The binder, a nanobody, covers a surface of strands, flanking helices and loops on an Spx/MgsR family RNA polymerase-binding regulatory protein from Spirosomataceae. Nonpolar side chains lie among charged ones here, next to the target's C-terminal tail.

Target sequence: MITIYGIPNCDMIKKTMDWFKANNIVYQFHDYRKEGISAEKLKEWISQAPLDKVFNKNSTTYKELPEEVKNAIVDEESAIKAMMESTSIIKRPIVDDNGKLMVVGFKADQFKVIFTPDAQ

Starting nanobody: EVQLVESGGGLVQPGGSLRLSCAASRFFFNFPYTYWVRQAPGKGLEWVSEINVILDFTKYPDSVKGRFTISRDNAKNTLYLQMNSLRPEDTAVYYCAAEKFTYSGNRRTTKEYRGQGTLVTVSS

Structure prediction before any mutation:
Amino acid sequence: MITIYGIPNCDMIKKTMDWFKANNIVYQFHDYRKEGISAEKLKEWISQAPLDKVFNKNSTTYKELPEEVKNAIVDEESAIKAMMESTSIIKRPIVDDNGKLMVVGFKADQFKVIFTPDAQ
Amino acid sequence: EVQLVESGGGLVQPGGSLRLSCAASRFFFNFPYTYWVRQAPGKGLEWVSEINVILDFTKYPDSVKGRFTISRDNAKNTLYLQMNSLRPEDTAVYYCAAEKFTYSGNRRTTKEYRGQGTLVTVSS
Repeated sequence: MITIYGIPNCDMIKKTMDWFKANNIVYQFHDYRKEGISAEKLKEWISQAPLDKVFNKNSTTYKELPEEVKNAIVDEESAIKAMMESTSIIKRPIVDDNGKLMVVGFKADQFKVIFTPDAQ
Repeated sequence: EVQLVESGGGLVQPGGSLRLSCAASRFFFNFPYTYWVRQAPGKGLEWVSEINVILDFTKYPDSVKGRFTISRDNAKNTLYLQMNSLRPEDTAVYYCAAEKFTYSGNRRTTKEYRGQGTLVTVSS
């Protein structure tokens, strides 16, 4: 089962959902703000890709953290804790297929390569 | 259908270097995952490097990290493995591979394409 992680009022999330609908691909939506995120899910993603592919240092939320809080984020465990406390620090959208980290961000050409590679 | 052909294997002394090549019949940039695996005599397959094109990273197990480097040349449609500081335990048949997904509805099937391999022997 494909799950799109994000927030519903983000343009990139809307584009991602629209792409999957237009291509007749069934998906579930996980709303970070309503459902949060588990440590187990974050560990699962970070085991598949470097932390910087999941952790959003460019988010306003991260940039506005006190310096002592930022300086305490020094490893995967502390990064997971920070992302659970503020899901705005998690990159979005994330496209997950039964636990496999498939895509981060809206990238229609990459979606086509991954989800419809055998068109001909 | 993609065909993968490895080359560059051979006999090398411990501490030596080799560069393996993998020529593909089709564009590698159409594959989200390209990687090298190896099989030592009497052992199973061991993953030794990966390029994830979609998430834009390379990955190595601790056994080869710092010694092996994976790279791609999209213009030549070729995947490379630079192997430095070779050790006898690196002796294996090395296979180039590429993965893509096939969807039927919401069911994902992985299709792997793998070459026939090239032998690397690290011995005095």

Residues are numbered sequentially along each chain, not by an antibody scheme. All structures and binding changes described here are computational predictions, not experimental observations.

## Variant 1: K100R

The binder's Lys100, in CDR3, only grazes target Asp118. What does K100R do?

It is predicted to be helpful and is carried forward. Arginine forms a salt bridge with Asp118, probably because its longer side chain reaches the carboxylate more easily.

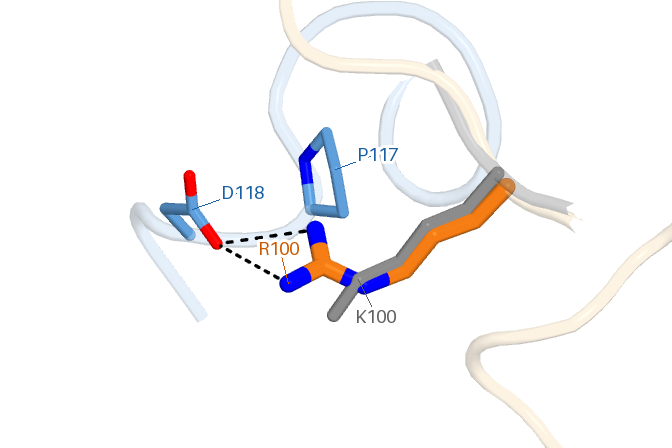
K100R beside target Pro117 and Asp118, with the old side chain gray, the new one orange and target residues blue. In every panel, a dashed line is a polar contact in that particular model; the text goes by what most predictions agree on, which may be fewer bonds.

## Variant 2: L55M, F101K

CDR2's Leu55 rests against target Leu101, Val103 and Val104, and CDR3's Phe101 against target Lys100 and Met102. How do L55M and F101K fare together?

The pair is predicted to be harmless but no improvement, so it is not kept. Methionine preserves leucine's contacts. The new lysine loses Met102 but still lies along target Lys100, so its long carbon chain may partly replace the ring.

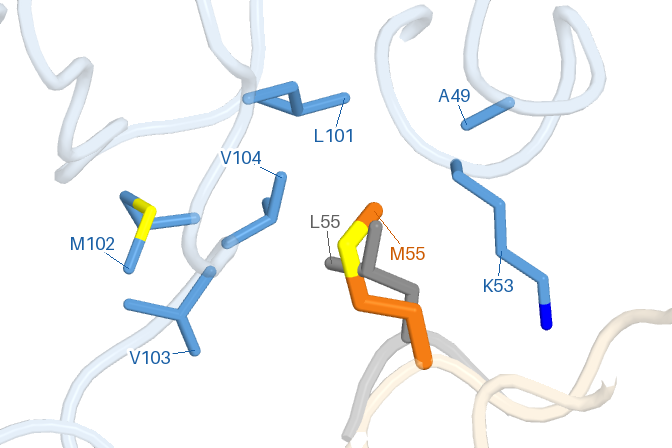
L55M among target Lys53, Leu101, Val103 and Val104.

## Variant 3: Y33W, E99R, T102F

CDR1's Tyr33 skims target Lys100, Met102 and Ile114. In CDR3, Glu99 has no steady partner and Thr102 brushes target Asp118. What follows from Y33W, E99R and T102F?

This variant outperforms the best design so far in silico and replaces it. Trp33 settles against target Lys100 and Met102, and Phe102 against Pro117, while Arg99 makes no lasting contact. Binder Arg100 trades its salt bridge for contact with Pro117 and a hydrogen bond to Asp118's backbone. Added nonpolar contact is a plausible cause, though no single substitution can be credited.

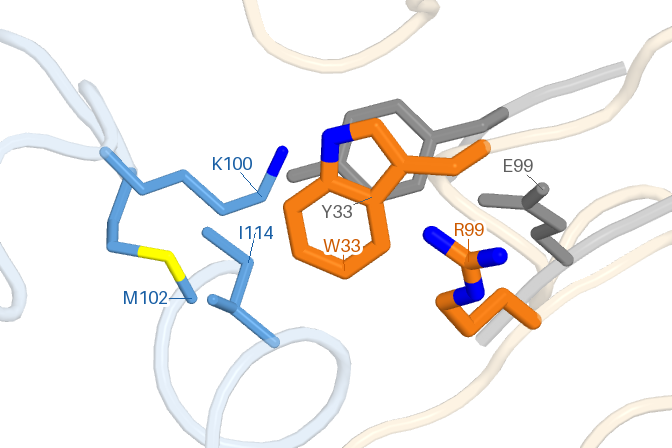
Y33W and E99R with target Lys100, Met102 and Ile114.

## Variant 4: F101G

What happens when F101G removes the binder ring that leans on target Lys100 and Met102?

The variant is predicted to bind far worse and is dropped. Glycine makes only faint contact with target Ile114, Phe115 and Pro117, and likely leaves a gap and a looser loop.

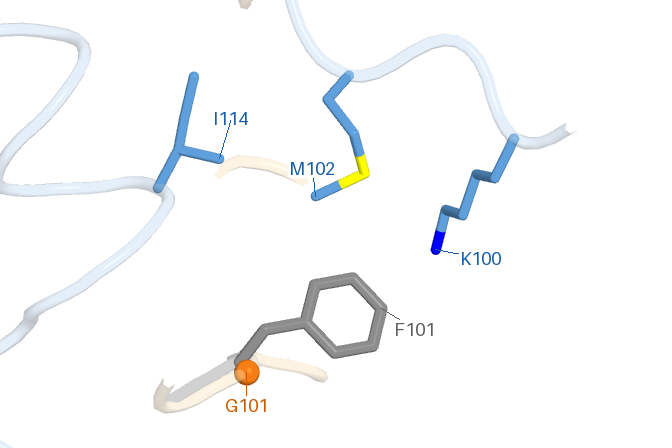
F101G near target Lys100, Met102 and Ile114.

## Variant 5: I54P, R100F

CDR2's Ile54 sits against target Val103, Gln110 and Ile114, while binder Arg100 engages Pro117 and Asp118. What is the effect of I54P with R100F?

Predicted binding is about unchanged, and neither is adopted. Proline retains Val103 and Ile114 and makes a backbone hydrogen bond to Gln110. Phenylalanine retains Pro117 but loses the bond to Asp118. The preserved nonpolar contacts may be enough.

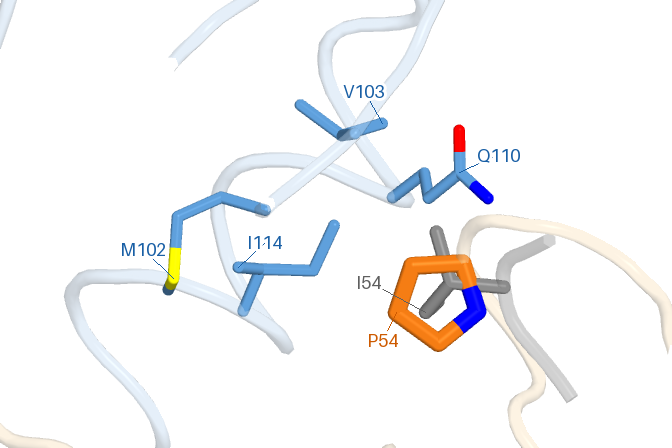
I54P beside target Val103, Gln110 and Ile114.

## Variant 6: N30W, W33I, R100W

CDR1's Asn30 grazes target Val113, Trp33 meets target Lys100 and Met102, and CDR3's Arg100 holds the tail. How does the binder respond to N30W, W33I and R100W?

It underperforms by a wide margin in silico, and the set is discarded. The binder shifts position: Ile33 has no steady contact, Trp100 lies against target Gln120, and Trp30 scarcely reaches that residue. Losing the large ring at 33 may contribute, but the effects cannot be separated.

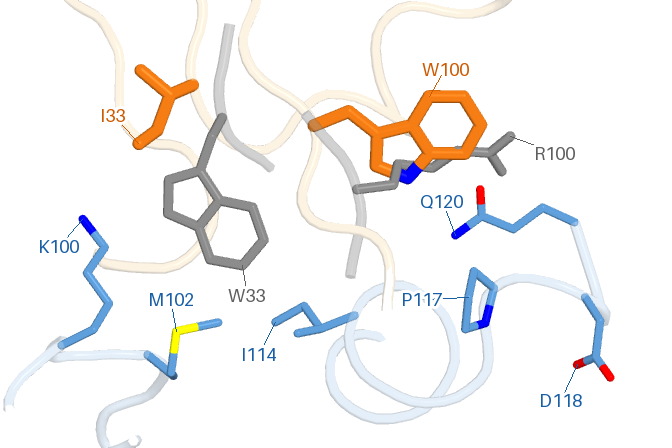
R100W and W33I with target Lys100, Met102, Pro117, Asp118 and Gln120.

## Variant 7: I54N, Y103W

CDR3's Tyr103 nestles among target Ile2, Ile25, Met102 and Phe115 and hydrogen-bonds to Asp97. Binder Ile54 touches Val103, Gln110 and Ile114. What do I54N and Y103W bring?

Together they are predicted to be harmful and are left behind. Asn54 exchanges its packing for a backbone hydrogen bond to target Lys53. Trp103 stays in the pocket but loses Met102 and the Asp97 hydrogen bond. Either loss could explain the outcome.

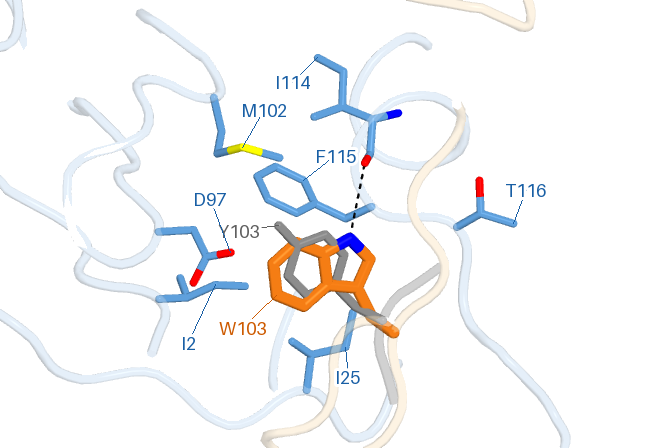
Y103W among target Ile2, Ile25, Asp97, Met102 and Phe115.

## Variant 8: I54S, F101Q, Y103W

Binder Ile54 and Tyr103 start with those same contacts, and Phe101 with target Lys100 and Met102. Where do I54S, F101Q and Y103W lead?

This combination is predicted to bind much worse and is rejected. Ser54 hydrogen-bonds to target Lys53 and Gln110, Gln101 touches the target only lightly, and Trp103 again lacks the Asp97 bond. The new polar contacts apparently cannot repay what is lost.

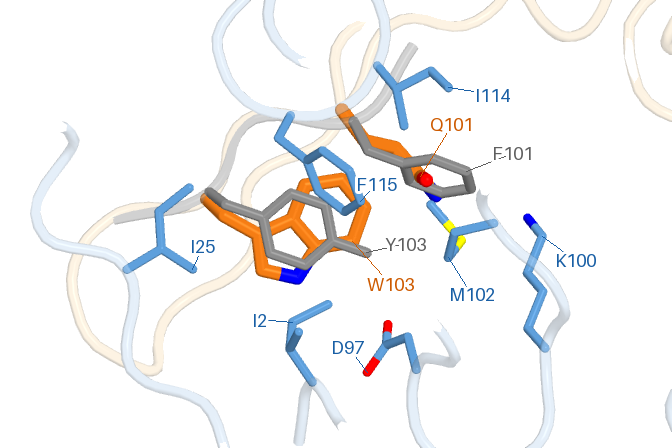
Y103W and F101Q with target Ile2, Asp97, Lys100, Met102 and Phe115.

## Variant 9: R100H, G105A

In CDR3, Arg100 contacts target Pro117 and Asp118, and Gly105 pairs backbone to backbone with target Asn24 and Val26. How do R100H and G105A compare?

They underperform in silico and are not retained. Alanine keeps the backbone bonds, while histidine keeps Pro117 but loses Asp118. Variant 5 tolerates that same loss, so the contacts do not clearly explain this result.

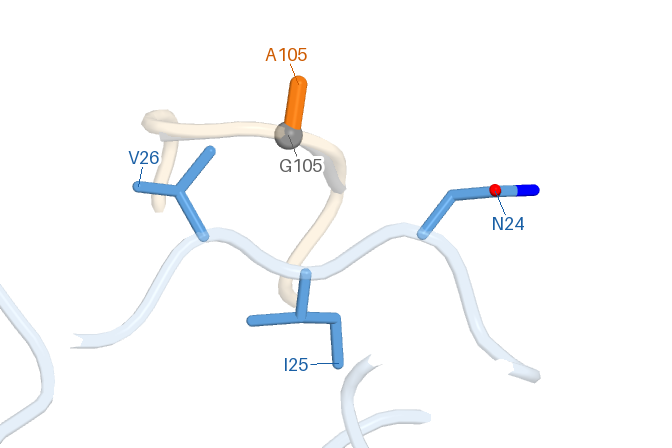
G105A alongside target Asn24, Ile25 and Val26.

## Variant 10: I54R, F101D

Binder Ile54 covers target Val103, Gln110 and Ile114, and Phe101 covers Lys100 and Met102. What if I54R and F101D put charges there?

The pair is predicted to be very harmful and is dropped. Asp101 gains a salt bridge with target Lys100 but loses Met102, and Arg54 retains only Ile114. Stripping water from charges on this largely nonpolar patch probably costs more than the bridge returns.

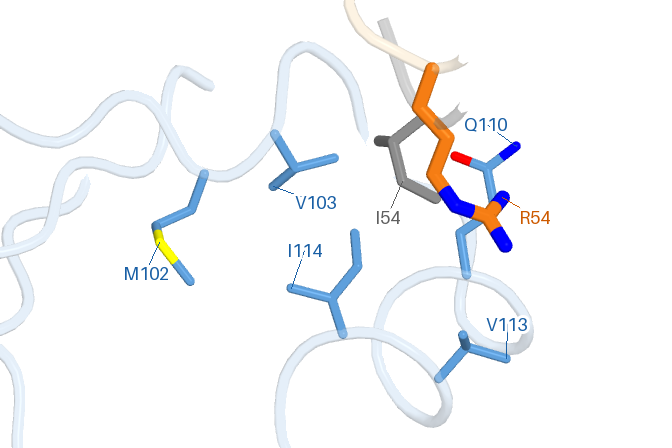
I54R near target Val103, Gln110 and Ile114.

## Variant 11: Y103M

Binder Tyr103 fills the pocket around target Ile2, Asp97 and Phe115. What does Y103M do alone?

It is predicted to bind far worse, so tyrosine stays. The binder shifts, and methionine leaves the pocket for target Pro117, Asp118 and Ala119. This suggests that tyrosine's ring and hydroxyl anchor the loop.

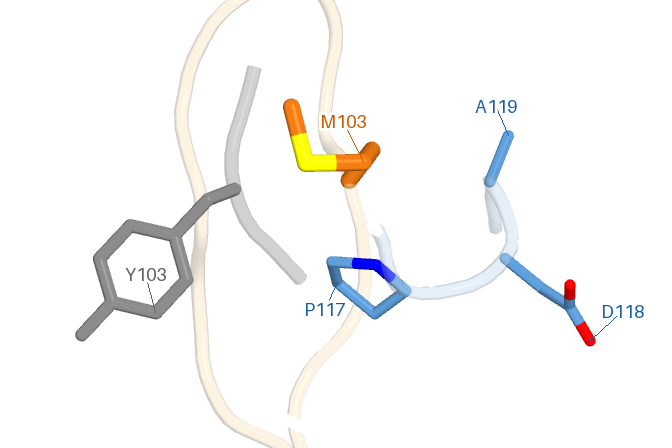
Y103M with target Pro117, Asp118 and Ala119, the old binder overlaid on the new pose.

## Variant 12: F28L, F57N

CDR1's Phe28 has no steady target contact, while CDR2's Phe57 lies over target Gln48, Ala49 and Pro50. What comes of F28L and F57N?

The variant is predicted to bind better and becomes the best design so far. Asn57 keeps those neighbors and hydrogen-bonds to Gln48's backbone, while binder Asp56 gains a salt bridge with target Lys53. Leu28 stays off the target, making F57N the likelier cause, although it is not tested alone.

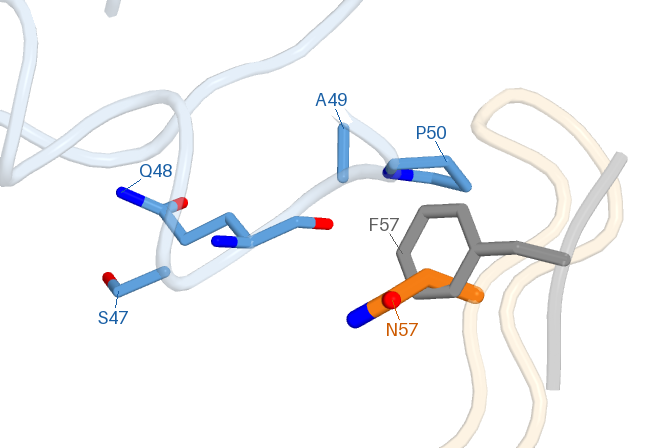
F57N beside target Ser47, Gln48, Ala49 and Pro50.

## Variant 13: F29I

CDR1's Phe29 just brushes target Val113. Does F29I matter?

It performs about the same in silico and is not adopted. Isoleucine touches Val113 just as lightly, suggesting a peripheral position.

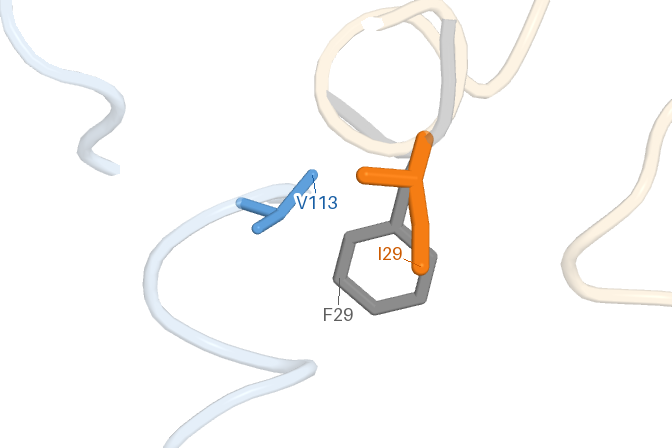
F29I near target Val113.

## Variant 14: D56N, N106D

Binder Asp56 pairs with target Lys53, and CDR3's Asn106 touches target Val26. What do D56N and N106D change?

They are predicted to be harmless, without a gain, and are not kept. Asn56 loses the salt bridge, while Asp106 still meets Val26. The bridge may contribute little, unless the substitutions offset each other.

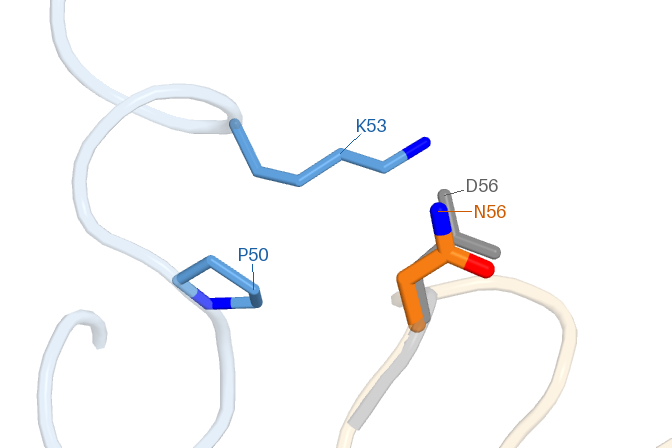
D56N beside target Pro50 and Lys53.

## Variant 15: N106F, R108K

In CDR3, Asn106 rests on target Val26 and Arg108 forms a salt bridge with target Asp97. How do N106F and R108K perform?

Predicted binding stays level, so the best design so far stands. Lysine preserves the bridge, and phenylalanine keeps Val26 and adds target Met1, apparently to little effect.

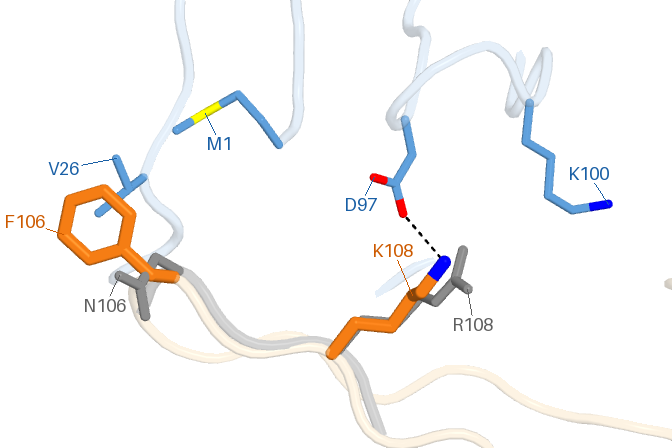
N106F and R108K with target Met1, Val26, Asp97 and Lys100.

## The resulting design

Variant 12 is the overall best. It carries F28L, Y33W, F57N, E99R, K100R and T102F, and is predicted to bind far better than the starting nanobody.

Final sequence: EVQLVESGGGLVQPGGSLRLSCAASRFLFNFPWTYWVRQAPGKGLEWVSEINVILDNTKYPDSVKGRFTISRDNAKNTLYLQMNSLRPEDTAVYYCAARRFFYSGNRRTTKEYRGQGTLVTVSS

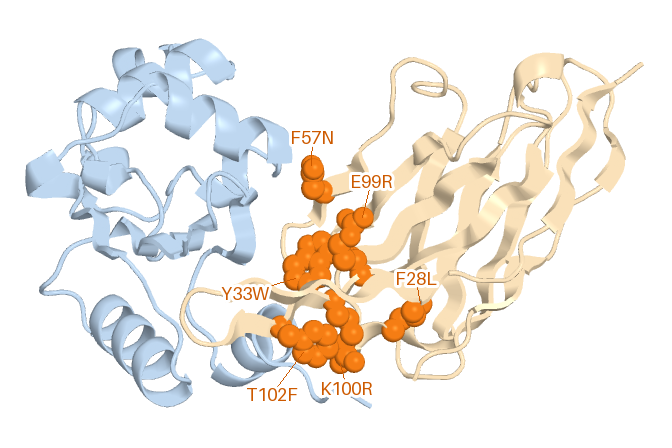
The whole final complex, with the target pale blue, the binder pale orange and side chains that differ from the start as orange spheres.

## What this target wants

The predictions most clearly favor binder Tyr103, filling a nonpolar pocket while bonding to target Asp97, and a side chain at 101 that can lie along target Lys100, such as phenylalanine. Arginine is preferred to lysine at binder position 100.

Combined substitutions suggest a nonpolar residue at binder position 54, aromatic rings at 33 and 102, and asparagine at 57. The favored design also keeps Gly105 against the target's backbone and a positive charge at 108 facing target Asp97.

The predictions disfavor glycine at 101 and methionine at 103. Less certainly, they argue against polar or charged residues at 54, glutamine or aspartate at 101, tryptophan at 103 and a smaller side chain at 33. Overall, they favor polar bonds that add to existing packing over those that replace it.